# Mutating a nanobody against a YolD-like protein

Target, a YolD-like protein from Bacillaceae: MEKLQRGNKLWEMKFVLPEHTAALKQWREAQDKISKPTLDEQELMEIGHVVMDSLKHELEVNVIYWEDGDFCEVVGVVERVDRYEKYIKLRTEDDILTIKVDCLMSVERV

Starting nanobody, numbered sequentially along the chain: QVQLVESGGGLVQAGGSLRLSCVVSGSTSGSTVLGWYRQAPGKQRELVAAIIGPSTRAYVDSVKGRFTISKDNAKKTVYLQMNSLKPEDTADYFCNLDRFSGPRPNVWGQGTQVTVSS

Predicted structure:
């Protein structure tokens, strides 16, 4: 049980029993049915502007994003923007966090 | 301590309108999300609309174009204007404040019932 909580999803998949796989699939399907909020075009354009300023000028930003049915907050500097896979990489105090662009809800300079 | 009090629910015919109010008492600092959630009988509570930070508004697709979230900072009140109501909008509507920090980062109101008849 503790091994399943350490965050190595590839390792956990190697040791998941069939009955655990069904439960995991069922849980994921339930999460996919939770409606994700979306922003209007003006809000998305402003987020894009601030993200690119952070990337270009190494400016610290406060990010609010949607994850698994909740809003989350984190502070960091945008290190990468992947326009093809549509995510950003945010360097935080502890690690590098990957956030999908369509889950960004607010990005503001600190 | 922060408290949320909802009002404005009721019975309305399909196609009608209602405005929900959520009065926020107490003070907050830092980033916040003020949101409206709803829960129909036998269903999970779901987000409807939110004001993220000072002014960013977000909506789930099922209410876009029909519902408008707004805030009056002087009255410390968040509104949900619901137009073109449908029977599937029938639910208990809850106001929520997410403060991201502290022992209770999420504060919920008591809810207000909205019933839309055909």
């Amino acid at each position: 049980m503790e091994k399943l909580q350490r965050g190595n999803k590839l390792w956990e998949m190697k040791f998941v029993l069939p009955e655990h796989t069904a439960a995991l699939k069922q849980w994921r399907e339930a999460q996919d049915k939770i409606s994700k909020p979306t922003l209007d075009e003006q809000e998305l354009m402003e987020i894009g502007h601030v993200v690119m300023d952070s990337l270009k000028h190494e400016l610290e930003v406060n990010v609010i994003y949607w994850e698994d049915g909740d809003f989350c907050e984190v502070v960091g500097v945008v290190e990468r923007v992947d326009r093809y896979e549509k995510y950003i990489k945010l360097r935080t105090e502890d690690d590098i966090l990957t956030i999908k662009v369509d889950c960004l809800m607010s990005v503001e300079r600190v | 301590q922060v408290q949320l009090v909802e009002s404005g629910g009721g019975l309305v015919q399909a196609g009608g309108s209602l405005r929900l109010s959520c009065v926020v008492s107490g003070s907050t600092s830092g980033s916040t999300v003020l949101g409206w959630y709803r829960q129909a009988p036998g269903k999970q509570r779901e987000l409807v609309a939110a004001i993220i930070g000072p002014s960013t508004r977000a909506y789930v697709d099922s209410v876009k174009g029909r519902f408008t979230i707004s805030k009056d900072n002087a009255k410390k009140t968040v509104y949900l204007q619901m137009n073109s109501l449908k029977p599937e909008d029938t639910a208990d509507y809850f106001c929520n404040l997410d403060r991201f920090s502290g022992p209770r980062p999420n504060v919920w109101g008591q809810g207000t019932q909205v019933t839309v008849s055909s």

All structures and outcomes here were computed rather than measured, so they are plausible but unverified predictions.

## Round 1: A58L

A58L gave a far poorer predicted binder than the starting design, which remained the incumbent. In the nanobody's CDR2, A58 had only grazed target P37, T38 and L39. With leucine the binder could not be placed reliably, suggesting that light contact did not mean spare room.

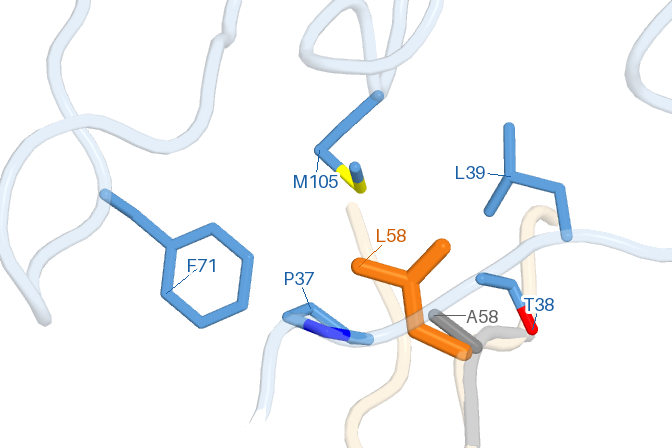
A58L overlaid on the earlier pose near target P37, T38 and L39, with the old side chain gray, the new one orange and target residues blue. Each close-up shows one of several predicted models, with close polar atoms joined by dashes; the discussion ignores those that don't recur across predictions.

## Round 2: R57N

R57N was expected to hurt badly. CDR2 residue R57 had lain at the edge of target T38, L39 and E43, and the variant had no dependable pose. Losing a positive charge near E43 may have mattered, although such faint contacts explained little.

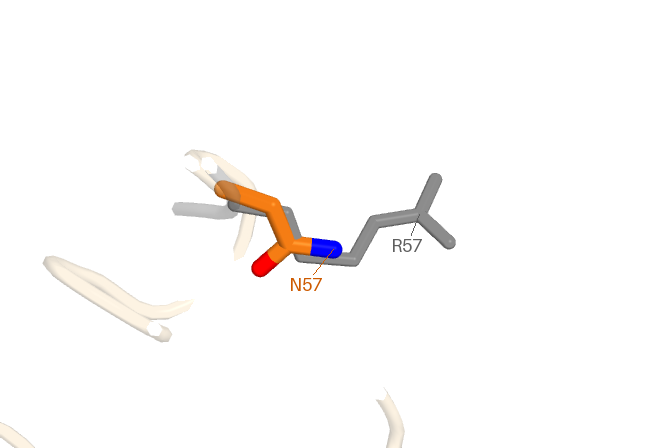
R57N overlaid on the earlier pose, with no target residue close enough to draw.

## Round 3: T56W

T56W made a much poorer predicted binder. The CDR2 threonine had rested against target L39 and E43, whereas tryptophan left the docking uncertain. Its large indole ring probably did not fit there.

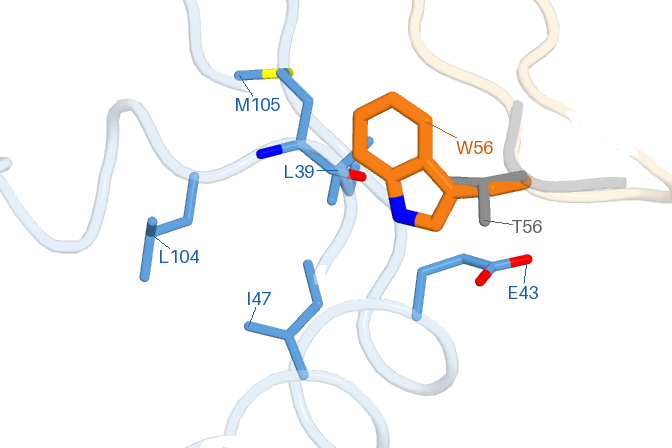
T56W overlaid on the earlier pose near target L39, E43 and M105.

## Round 4: V33M+F100Q

V33M+F100Q was expected to hurt severely. Binder V33, in CDR1, and F100, in CDR3, had both contacted target I64 and F71, with F100 also reaching C72 and E73. No convincing complex emerged. Polar glutamine may have covered this hydrophobic patch poorly, but the round did not separate the mutations.

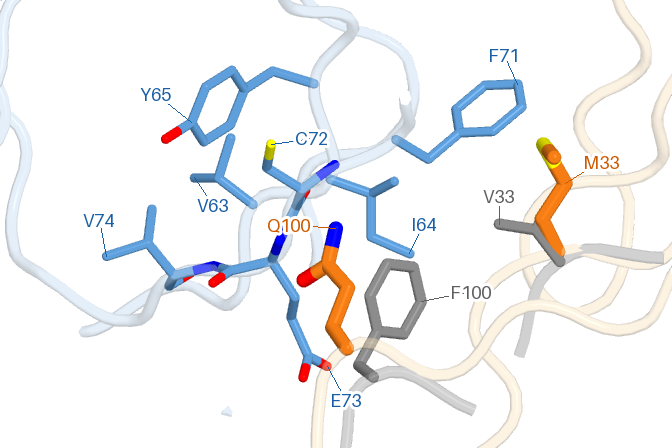
V33M+F100Q overlaid on the earlier pose near target I64, F71, C72 and E73.

## Round 5: V33W+F100N

V33W+F100N produced a far poorer predicted binder, again without a trustworthy pose. Over target I64 and F71, a compact valine became bulky and an aromatic ring became a short amide. Crowding, lost hydrophobic contact or both could have been responsible.

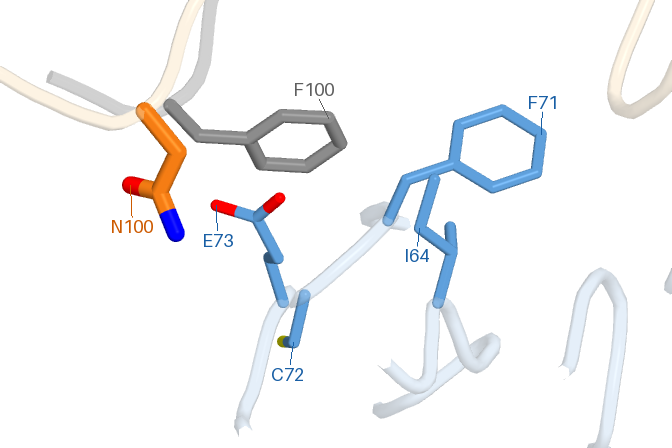
F100N overlaid on the earlier pose near target I64, F71, C72 and E73.

## Round 6: A58H

A58H was expected to hurt greatly. Alanine's light touch on the target's P37–L39 loop gave way to an unresolved binding mode. Histidine and leucine differ chemically, so their similar results pointed to size.

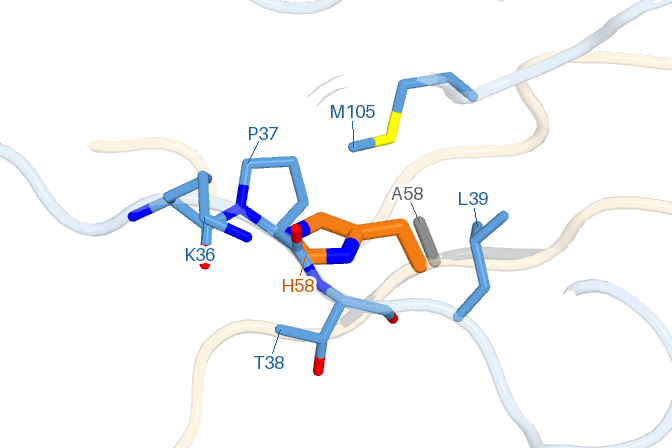
A58H overlaid on the earlier pose near target P37, T38 and L39.

## Round 7: S31T+P54Q

S31T+P54Q gave a better predicted binder and became the incumbent. In CDR1, T31 kept serine's hydrogen bonds to target N62 and E73 and added contact with I64, plausibly through its extra methyl group. In CDR2, proline had only brushed target E108, while Q54 lay against it and formed a backbone hydrogen bond. Proline lacks the backbone NH needed to donate such a bond.

The pose shifted. Binder Y37 and L47 met target I34, and binder T56 hydrogen-bonded to the backbone of target M105. In exchange, binder L47 left target W66, binder A50 left target F71, and binder Y59 lost part of its hydrogen bonding to target T38. Neither mutation could be credited alone.

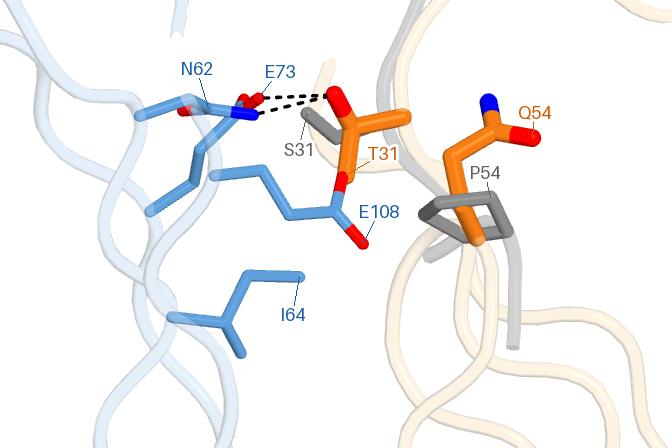
S31T+P54Q near target N62, I64, E73 and E108, with the old binder overlaid on the new pose.

## Round 8: A58M

A58M was a far poorer predicted binder than the new incumbent. Alanine had by now settled against target P37 and L39, and methionine yielded no credible placement. Even a flexible side chain appeared too large here.

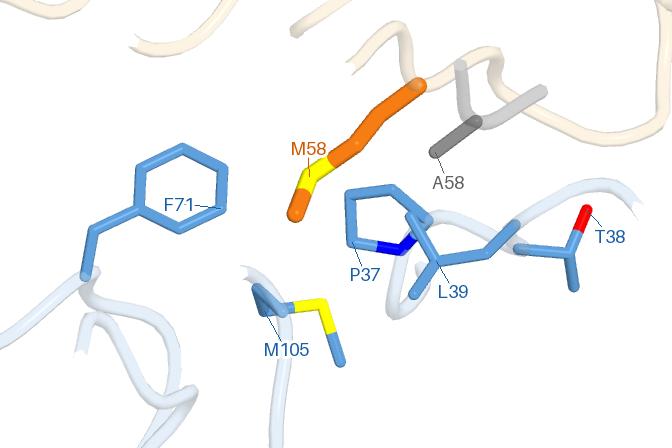
A58M near target P37, T38, L39, F71 and M105.

## Round 9: T31V

T31V was expected to hurt sharply. Valine resembles threonine in shape but lacks the hydroxyl that had bonded to target N62 and E73. The pose moved and V31 held no lasting contact, even with target I64. A new salt bridge from binder R104 to target D70 did not compensate, suggesting that the hydroxyl helped anchor CDR1.

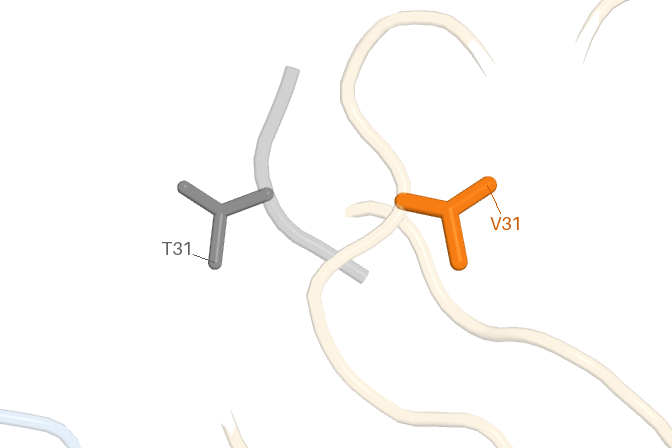
T31V with the old binder overlaid on the new pose and no target residue close enough to draw.

## Round 10: V33I

V33I left predicted binding about the same and was not kept. Both side chains contacted target F71, although binder T56 lost contact with target E43. A slightly larger beta-branched residue seemed tolerable but added nothing.

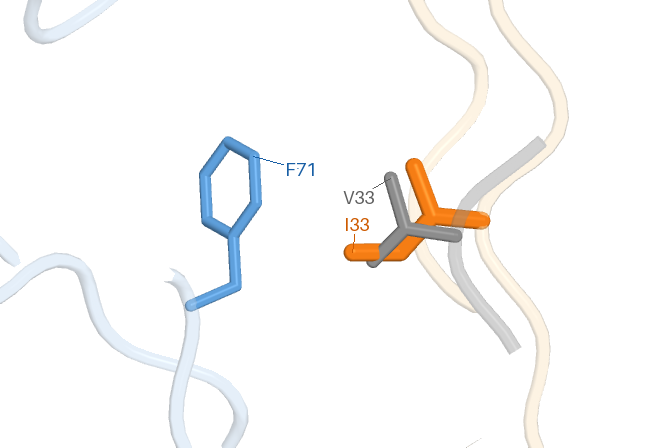
V33I beside target F71.

## Round 11: F100Y

F100Y made a much poorer predicted binder. Phenylalanine had lain across target I64, F71, C72 and E73, and adding just a hydroxyl left no reliable pose. The ring's tip may have lacked room or a hydrogen-bond partner for that group.

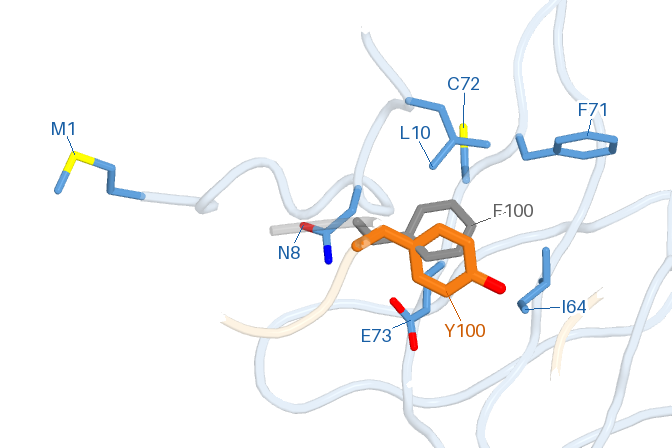
F100Y among target residues including I64, F71, C72 and E73.

## Round 12: Q54I

Q54I was expected to hurt substantially. Glutamine's contact and backbone bond with target E108 disappeared, and the pose shifted, regaining contacts lost in round 7. Binder T31 lost its bonds to target N62 and E73, and binder Y37 left target I34. Isoleucine also has a backbone NH, so its branched, nonpolar side chain probably suited this acidic spot poorly.

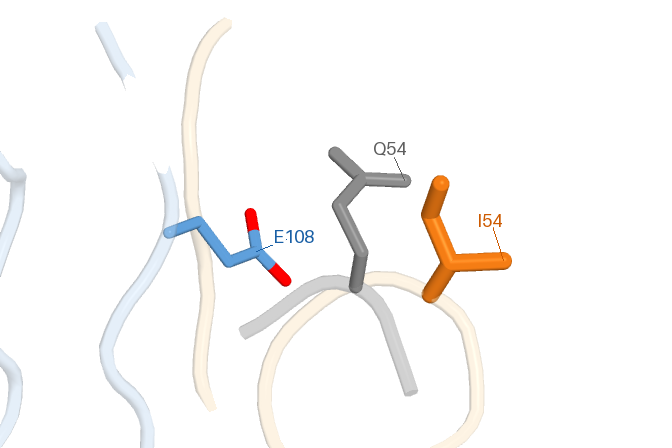
Q54I beside target E108.

## Round 13: V33M

V33M alone gave a poorer predicted binder. Methionine still touched target F71, but neighboring binder T31 lost its hold on target N62, I64 and E73. The longer side chain may have displaced CDR1 in a way that compact isoleucine did not.

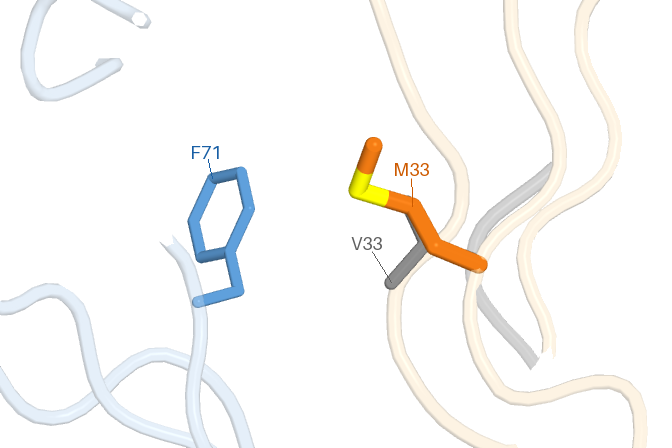
V33M beside target F71.

## Round 14: Y59R

Y59R was expected to help and was carried forward. This CDR2 position kept its backbone-to-backbone hydrogen bond with target T38, while arginine also leaned against T38 and formed a salt bridge with target D40. A long, positive side chain apparently suited this acidic loop, outweighing the contact that binder K64 lost with target T38.

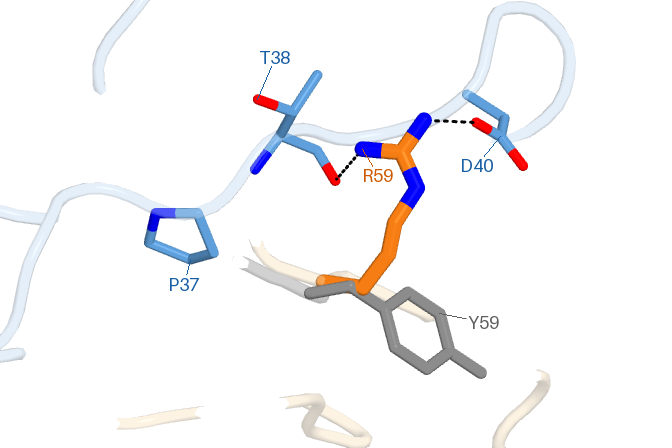
Y59R near target P37, T38 and D40.

## Round 15: S55D

S55D yielded a far poorer predicted binder. The CDR2 serine had skimmed target E43 and E108, and with aspartate the complex became uncertain. Repulsion from those glutamates was a likely cause.

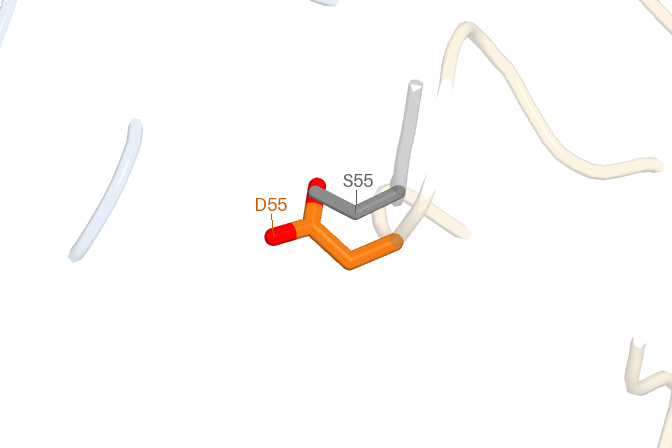
S55D overlaid on the earlier pose, with no target residue close enough to draw.

## Round 16: R57L

R57L was expected to hurt. In the incumbent, R57 formed a salt bridge with target E43, whereas leucine merely grazed target T38 and L39. The pose shifted, breaking the bonds from binder T31 to target E73 and from binder Q54 to target E108. Together with R57N, this suggested a preference for positive charge.

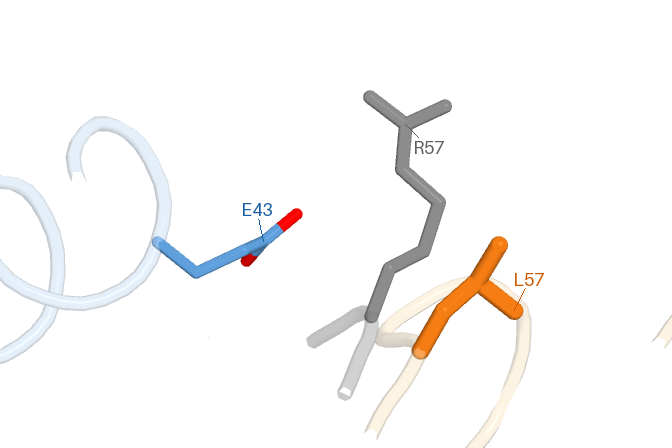
R57L beside target E43.

## Round 17: P105E

P105E gave a better predicted binder and became the incumbent. Neither residue at this CDR3 position touched the target consistently, so the effect was probably indirect. Adjacent binder R104 gained a salt bridge with target D70 and a hydrogen bond to the backbone of target F71, and binder I52 reached target S106.

Meanwhile, binder T31 lost its bond to target E73, and binder F100 left target I64. Removing proline may have freed the loop to reposition R104, though glutamate's charge could also have contributed.

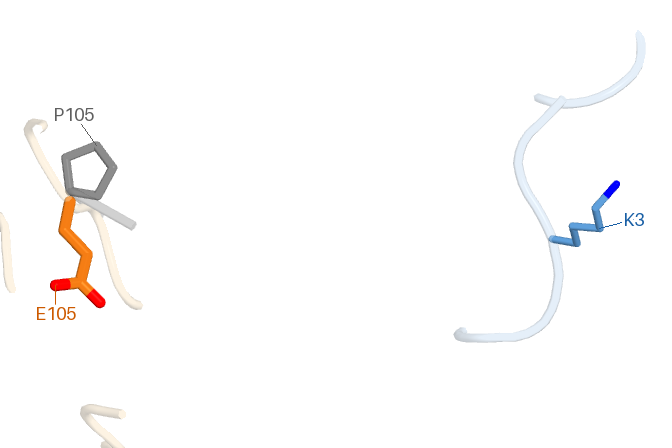
P105E with target K3.

## Round 18: R59Y

R59Y, reversing round 14, was expected to hurt greatly. Tyrosine's backbone still bonded to target T38, but the close fit against T38 and the salt bridge with target D40 were gone. This reinforced the inference that arginine's side chain mattered.

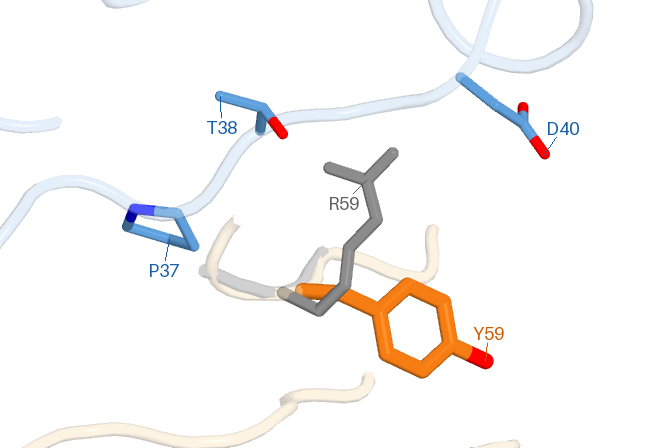
R59Y near target P37, T38 and D40.

## Round 19: Q54H

Q54H was a comparable predicted binder, and the incumbent stayed. Histidine preserved the backbone hydrogen bond to target E108 without glutamine's additional close contact. Set beside Q54I, this suggested that keeping the bond mattered more than the packing.

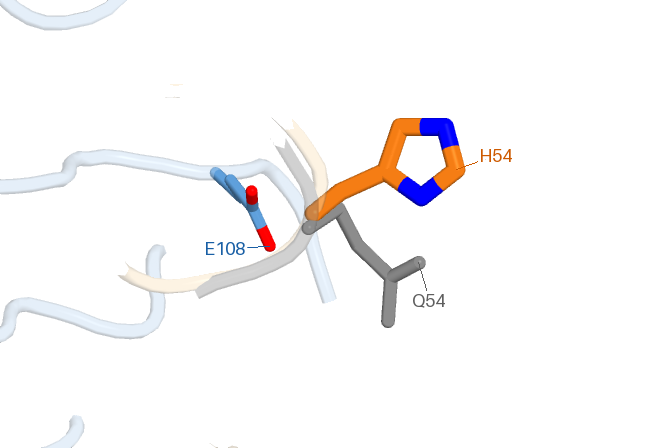
Q54H beside target E108.

## What the predictions favored

The best design carried S31T+P54Q+Y59R+P105E and was a far better predicted binder than the start, with a confidently modelled interface.

Final sequence: QVQLVESGGGLVQAGGSLRLSCVVSGSTSGTTVLGWYRQAPGKQRELVAAIIGQSTRARVDSVKGRFTISKDNAKKTVYLQMNSLKPEDTADYFCNLDRFSGPRENVWGQGTQVTVSS

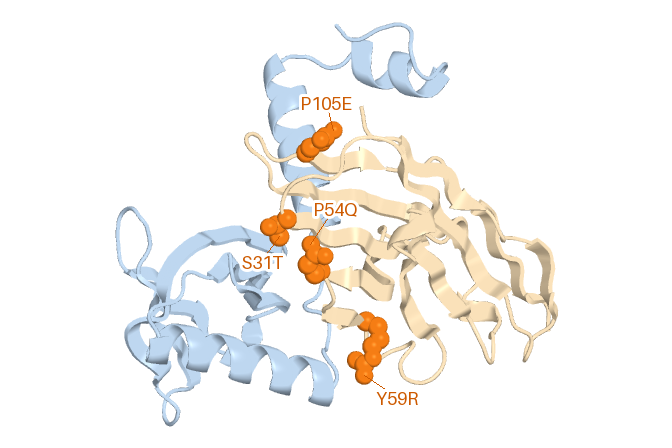
The final complex, with the target pale blue, the binder pale orange and the side chains of S31T+P54Q+Y59R+P105E as orange spheres.

The predictions favored a closely fitted hydrophobic center, with binder V33, I52 and F100 gathered around target F71. Position 33 suited valine or isoleucine, and position 100 fared best with phenylalanine. Alongside, binder position 31 favored a small hydroxyl-bearing residue facing target N62, while framework Y37 and L47, never mutated, covered target I34.

Around that center, the predictions favored positive charges facing the target's acids: binder R57, R59 and R104 paired with target E43, D40 and D70, respectively. Binder position 54 suited glutamine or histidine, which preserved the backbone bond to target E108, and binder position 105 did better with glutamate than proline.

The binder changes to avoid, by these predictions, were added bulk at 56 or 58, negative charge at 55, neutral replacements for the arginines at 57 or 59, valine at 31, isoleucine at 54, methionine at 33 and tyrosine at 100.